# Design review: a nanobody against SdhE

This site on SdhE, an FAD assembly factor from Alphaproteobacteria, poses a problem of mixed chemistry. Leucine, valine and aromatic side chains lie among acids, bases and exposed backbone, so a binder has to cover nonpolar surface without stranding the polar groups beside it.

Target sequence: MAEPAHLSPRLARAKFRAWHRGTREADYMFGCYFDTFHTAWDEAALAWFEALLEEEDVDVLAWALGTAEPPVRLQGGQMDALRKFDYVSI

Starting nanobody: QVQLVESGGGLVQAGGSLRLSCAASGFTGEPILSAWFRRAPGKEREFVAAILASGDFAFYTDSVKGRFTISRDHAKNTVSLQMNSLRPEDTAVYYCATRTADNINLYWGQGTRVTVSA

Numbering is sequential along each chain and follows no antibody scheme. All structures and binding changes here are computed, not measured.

At the start, CDR2 residues L52, F57 and F59 cover a patch that includes target Y28, L61, F85 and V88. CDR1 meets target K84 and F85, while CDR3 hydrogen-bonds to target backbone. Each mutant is compared with the reference, the best design so far, and every substitution is in the binder.

## F59P

In this model, F59P appears to leave the nanobody worse at binding. F59 lies against target E25, L61 and F85, whereas the mutant cannot be placed reliably. Proline removes the aromatic ring and constrains the backbone, and either could matter.

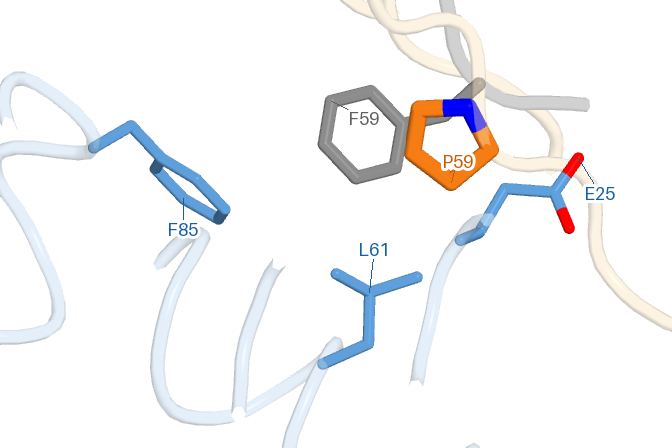
F59P beside target E25, L61 and F85, with the old side chain gray, the new one orange and target residues blue. Throughout, dashed lines are the polar contacts of just the one model drawn; only those that persist from model to model count as bonds in the text.

## L52W and L106I

The predicted effect of L52W with L106I on binding is negative. Binder L52 rests on target F85 and V88, while L106 in CDR3 only grazes target L65 and G66. Tryptophan may crowd the nonpolar patch, but the mutant's pose is uncertain and neither substitution is tested alone.

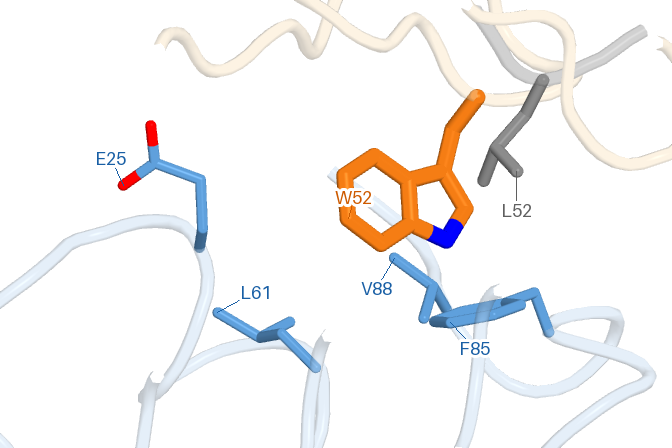
L52W with target E25, L61, F85 and V88.

## F59S

F59S leaves the modelled hold on the target looser than the reference's. No dependable pose emerges, but serine is probably too small and polar to replace a ring against target L61 and F85. Since serine lacks proline's backbone constraint, the missing ring is the simpler explanation for both results.

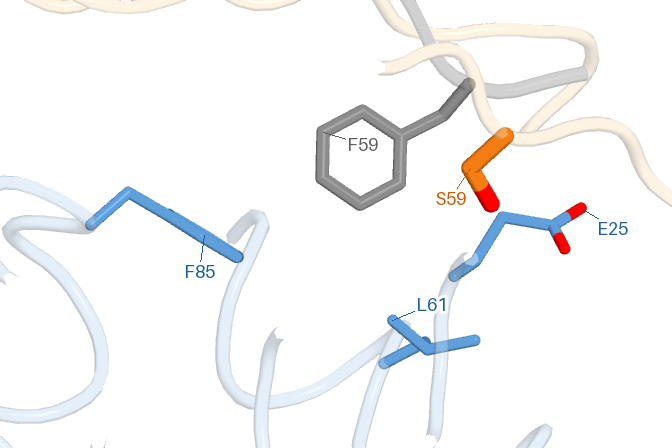
F59S with target E25, L61 and F85.

## A58V

The A58V mutant and the reference are predicted to bind about equally well. In CDR2, A58 brushes target R24, and valine adds only a glancing contact with target E25. The extra carbons seem to bury little, and alanine stays.

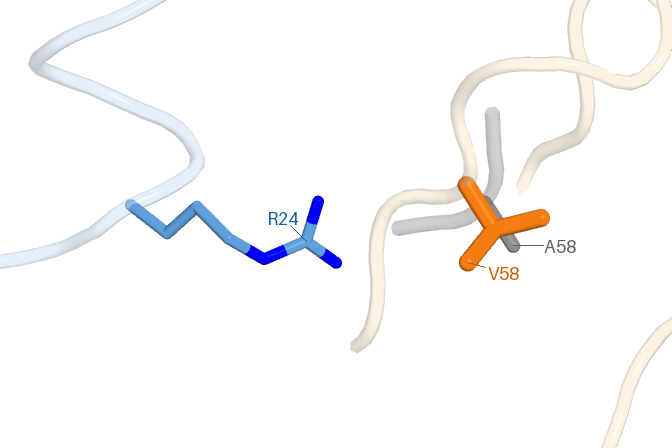
A58V next to target R24.

## L33V and F57R

The pair L33V and F57R is predicted to lower affinity. L33 in CDR1 contacts target F85, and binder F57 spreads across target R24, Y28, V88 and I90. Valine shortens the reach of one position, while arginine trades the other's ring for a positive charge near target R24. Either could hurt, and the mutant's placement is unresolved.

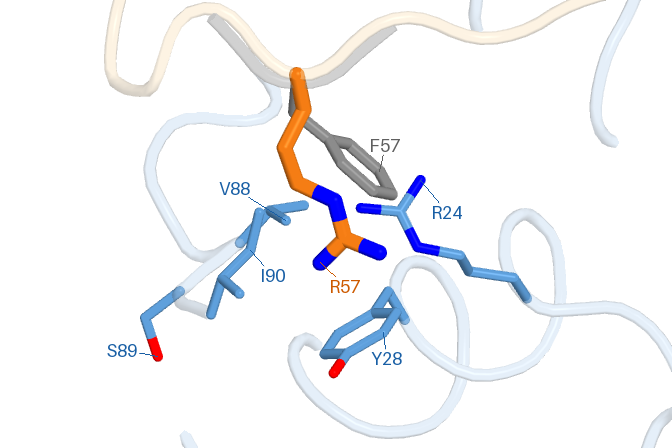
F57R overlaid on the earlier design's pose, with target R24, Y28, V88 and I90.

## F59D

Carrying F59D, the nanobody is expected to be a weaker binder than the reference. Its new contacts are uncertain, but aspartate would bring an acid close to target E25 and the nonpolar L61 and F85. Like proline and serine, it also gives up the ring.

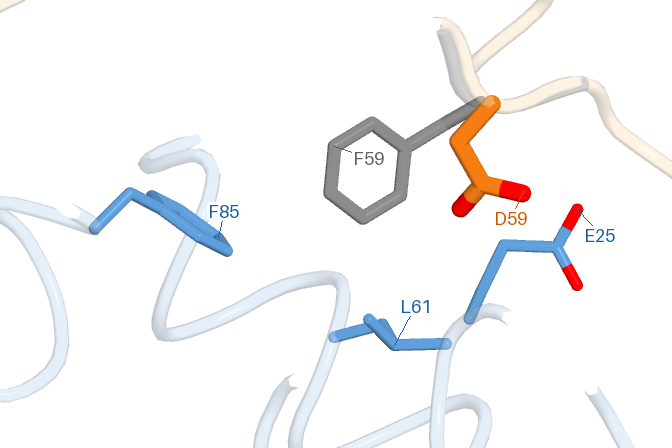
F59D laid onto the earlier design's pose, beside target E25, L61 and F85.

## S54K and I104D

In this model, S54K with I104D appears to make the nanobody better at binding. S54 in CDR2 has no stable partner, whereas lysine reaches the backbone of target D86 with a hydrogen bond. In CDR3, D104 keeps the backbone hydrogen bond that isoleucine makes to target R83 and adds a salt bridge to target K84. An acid plausibly suits this basic stretch.

Elsewhere, binder F47 gains packing against target L61, and binder F57 against target E25. The credit cannot be divided between the substitutions, and both enter the reference.

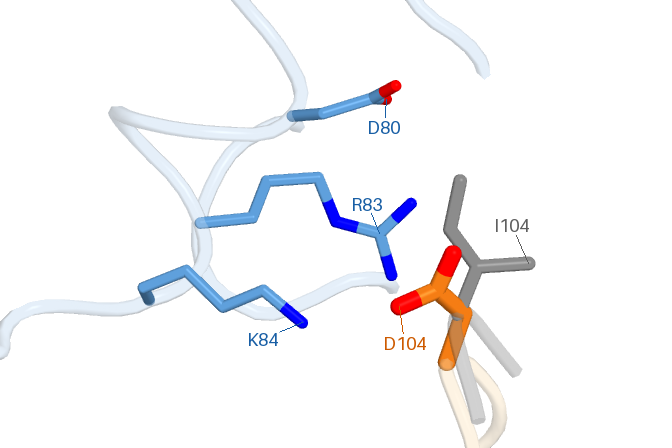
I104D with target D80, R83 and K84.

## L33Y

The computed effect of L33Y on binding is strongly negative. In the current reference, L33 nestles against target L65 and F85. The larger tyrosine may not be accommodated in this version of CDR1, though there is no trustworthy pose to confirm that.

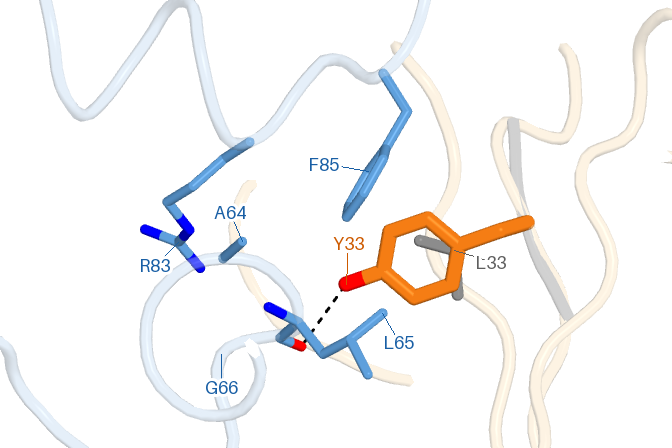
L33Y among target A64, L65, G66, R83 and F85.

## L52K and R99K

L52K with R99K leaves the predicted grip far looser, with no settled pose. The first substitution puts a charge where leucine covers target F85 and V88. The second removes the CDR3 arginine that hydrogen-bonds to the backbone of target A64, L65 and R83. Lysine keeps that charge but lacks the broad, planar array of donors, so both changes are suspect.

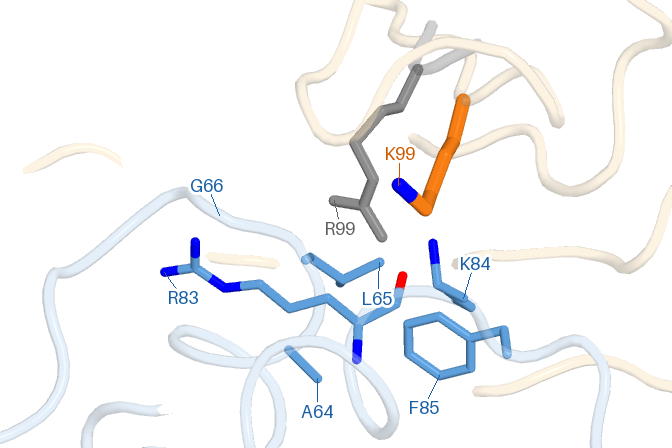
R99K with target A64, L65, R83 and their neighbours.

## L33V and R99M

The mutant with L33V and R99M is computed to bind much more weakly than the reference. Valine may fall short of target L65 and F85, and methionine cannot donate arginine's hydrogen bonds. Removing a positive charge near target R83 apparently does not compensate, although the new contacts cannot be established.

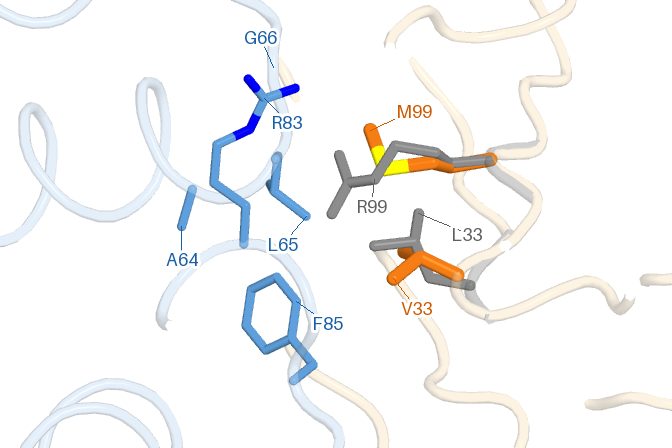
R99M and L33V superimposed on the earlier design's pose, with target A64, L65, R83 and F85.

## I32E

I32E is classed as affinity-lowering in the prediction. I32 in CDR1 leans on target K84, so glutamate might seem a natural partner, yet no reliable pose results. Isoleucine may be using the hydrocarbon stem of the lysine, a contact that an acid would replace poorly.

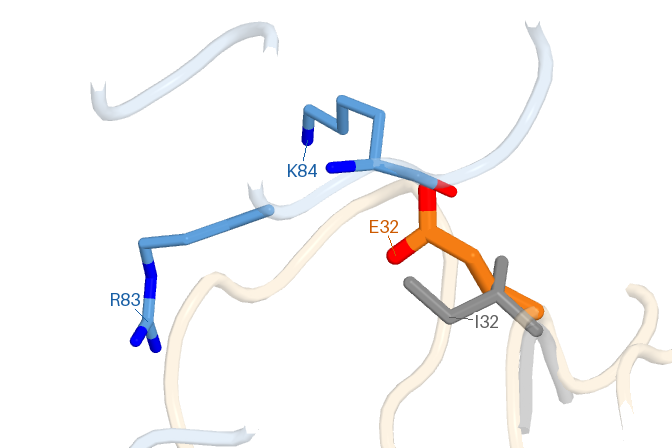
I32E beside target R83 and K84.

## I32W

With I32W, the nanobody is expected to be a far weaker binder than the reference. Tryptophan offers ample nonpolar surface to target K84, but the model cannot position this mutant with confidence. Taken with glutamate, it suggests that size and shape matter here as well as polarity.

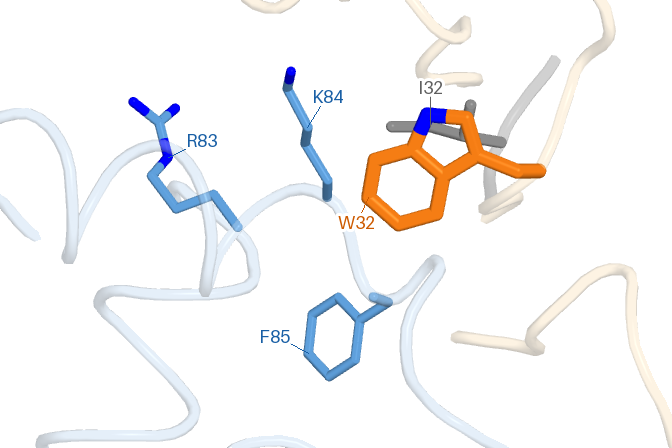
I32W beside target R83, K84 and F85.

## G55S

G55S appears, in the model, to improve binding. G55 in CDR2 has no consistent contact, and serine only skims target V88. The larger changes are elsewhere: the backbone of binder Y60 gains a hydrogen bond to target E25, and binder R99 and W108 settle against target R83 and T67, respectively. Meanwhile, binder K54 loses its bond to target D86, and binder D104 pairs with target R83 instead of K84.

Replacing a flexible glycine may shift how the loop sits, since the direct contact explains little. G55S joins the reference.

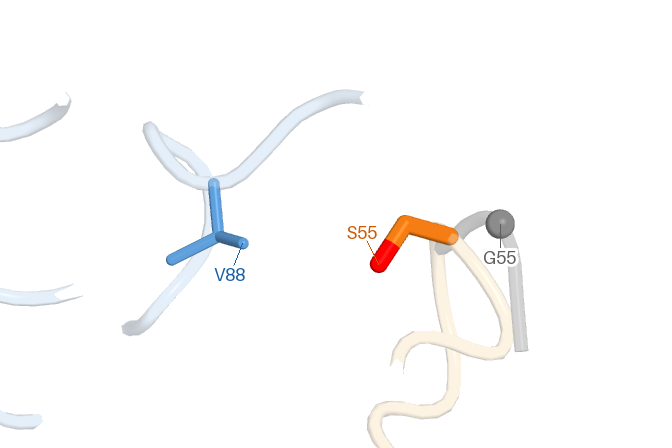
G55S near target V88.

## R99Y and D104L

The modelled effect of R99Y with D104L on binding is sharply negative. Y99 still packs against target R83 and bonds to the backbone of target A64 and R83, but loses the bond to target L65. L104 keeps its backbone hydrogen bond and trades the salt bridge for packing against target D80 and R83. Nonpolar contact seems a poor exchange for these polar links, though the share of each substitution is unknown.

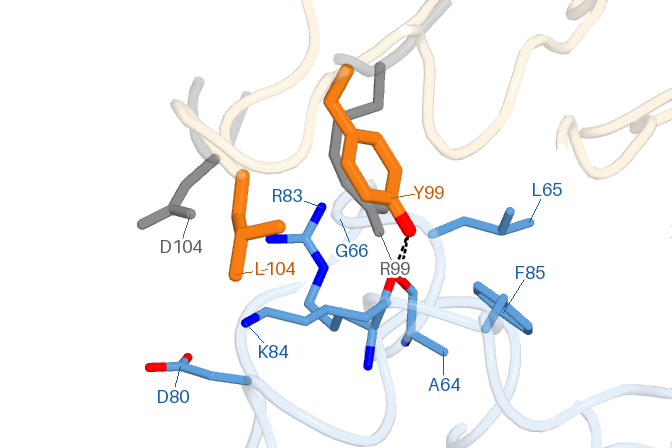
R99Y and D104L with target A64, L65, D80, R83 and nearby residues.

## A58K and F59E

A58K with F59E leaves the computed hold much looser than the reference's. Lysine replaces an alanine that lightly touches target R24 and E25, and glutamate replaces the ring lying on target E25, L61 and F85. The pose is undetermined. The result fits the other losses of F59, but lysine may contribute too.

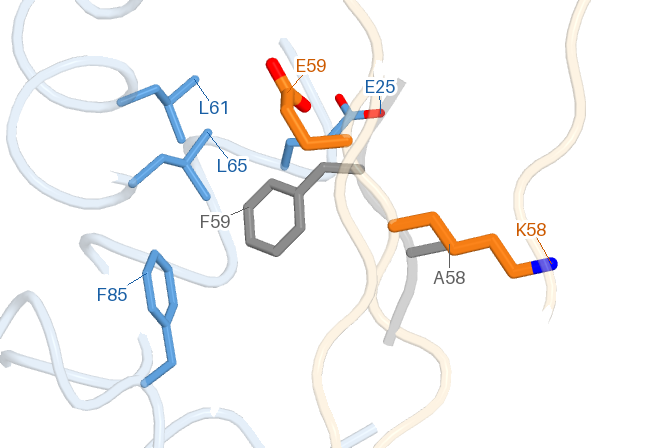
F59E and A58K with target E25, L61, L65 and F85.

## F57W and L106S

Against the reference, the mutant with F57W and L106S is predicted to bind far more weakly. Tryptophan may fit poorly where phenylalanine spans target R24, Y28, V88 and I90. Serine removes a leucine at the fringe of target L65, G66 and T67, which might also support CDR3. Without a credible pose or single mutants, the cause stays open.

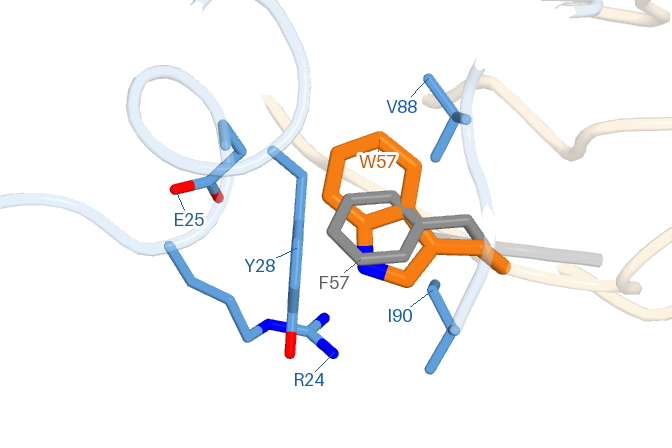
F57W among target R24, E25, Y28, V88 and I90.

## K54R and R99W

K54R with R99W is modelled as strongly affinity-lowering, and its placement is unclear. Binder K54 has no lasting target contact in this reference, so suspicion falls mainly on R99W, although it is not isolated. A bulky indole with a single donor is unlikely to bridge the backbone of target A64, L65 and R83 as arginine does.

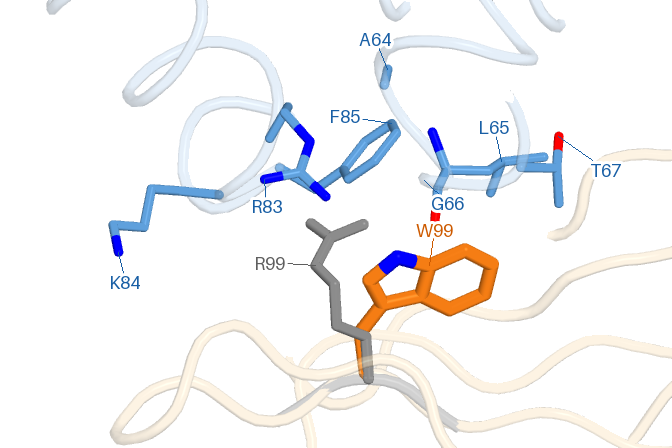
R99W overlaid on the earlier design's pose, with target A64, L65, R83 and adjacent residues.

## L33Y on the G55S background

Carrying L33Y, now alongside S55, the nanobody is expected to bind far more weakly than the reference. This time the contacts can be read. Tyrosine preserves leucine's packing against target L65 and F85 and adds a hydrogen bond to the L65 backbone. However, binder R99 loses its bonds to target A64 and L65, and binder W108 loses its packing against target T67. Tyrosine may be gaining its bond at the arginine's expense.

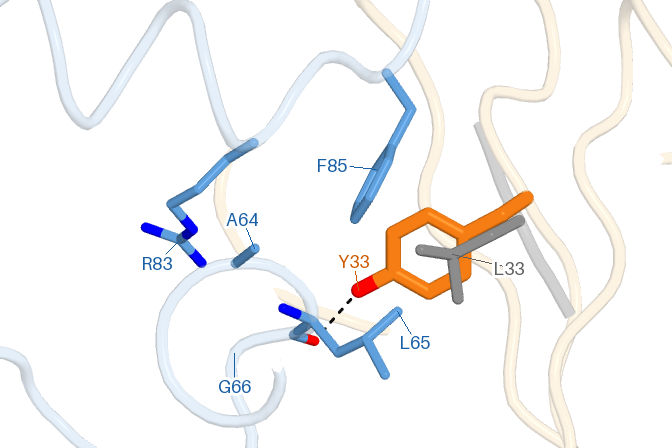
L33Y with target A64, L65, G66, R83 and F85.

## L33Y and S34M

In this model, L33Y with S34M appears to leave the nanobody far better at binding. Y33 again lies against target L65 and F85 and bonds to the L65 backbone, but now binder R99 keeps its hydrogen bonds. Binder L106 gains packing against target G66, while the D104 backbone bond to target R83 and the W108 contact with target T67 are lost.

Neither serine nor methionine at binder position 34 makes steady contact with the target, yet S34M is all that separates this mutant from the previous one. Methionine may act within the nanobody, seating CDR1 so that Y33 and R99 can engage together. S34M is not tested without tyrosine, and both are carried forward.

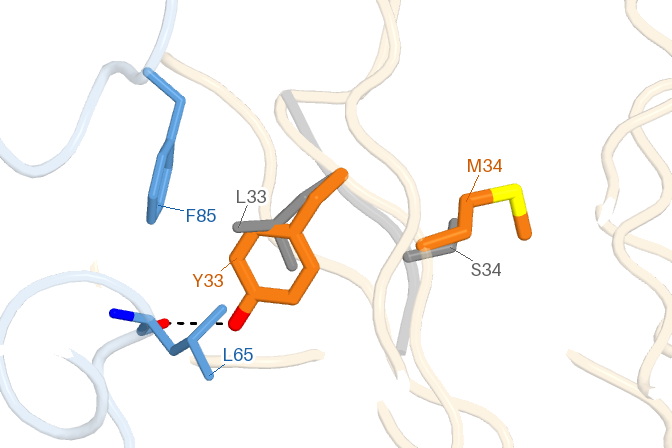
L33Y and S34M with target L65 and F85.

## The design with L33Y, S34M, S54K, G55S and I104D

This last mutant is the best overall. It is predicted to bind far better than the starting nanobody, and its interface is modelled with confidence.

Final sequence: QVQLVESGGGLVQAGGSLRLSCAASGFTGEPIYMAWFRRAPGKEREFVAAILAKSDFAFYTDSVKGRFTISRDHAKNTVSLQMNSLRPEDTAVYYCATRTADNDNLYWGQGTRVTVSA

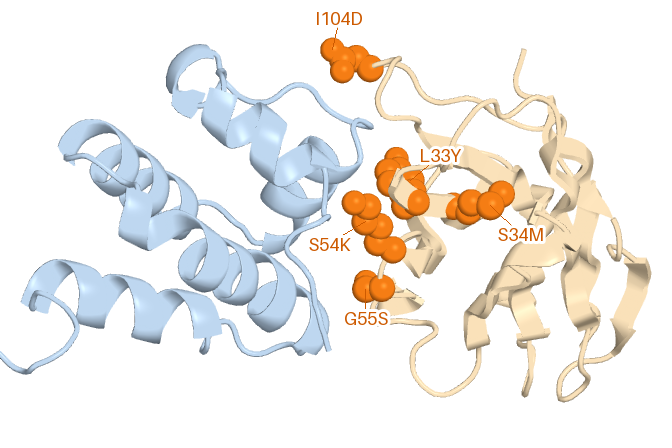
The whole final complex, with the target pale blue, the binder pale orange and side chains that differ from the start as orange spheres.

## What the target wants from a binder

The predictions favor a nonpolar CDR2 face, with L52 on target F85 and V88, F57 across target Y28, V88 and I90, and F59 against target M29, L61 and F85. The evidence is firmest for F59, since L52 and F57 are changed only in pairs. In CDR1, isoleucine is preferred at position 32 over glutamate or tryptophan. Framework F37 and F47 add packing and K65 forms a salt bridge with target E25, but none of these is varied.

On the polar side, the model favors arginine at binder position 99, bonding to the backbone of target A64, L65 and R83 despite the nearby like charge. It also favors an acid at 104, facing the target's R83 and K84 stretch. Both preferences rest on paired substitutions, as does the retention of binder K54. Positions with little direct contact count too: serine is favored over glycine at 55, and tyrosine at 33 is favored only together with M34.

The predictions argue against small or charged residues on the nonpolar face, tryptophan at the contact positions where it is tried, and any new hydrogen bond that costs binder R99 its links to the target backbone.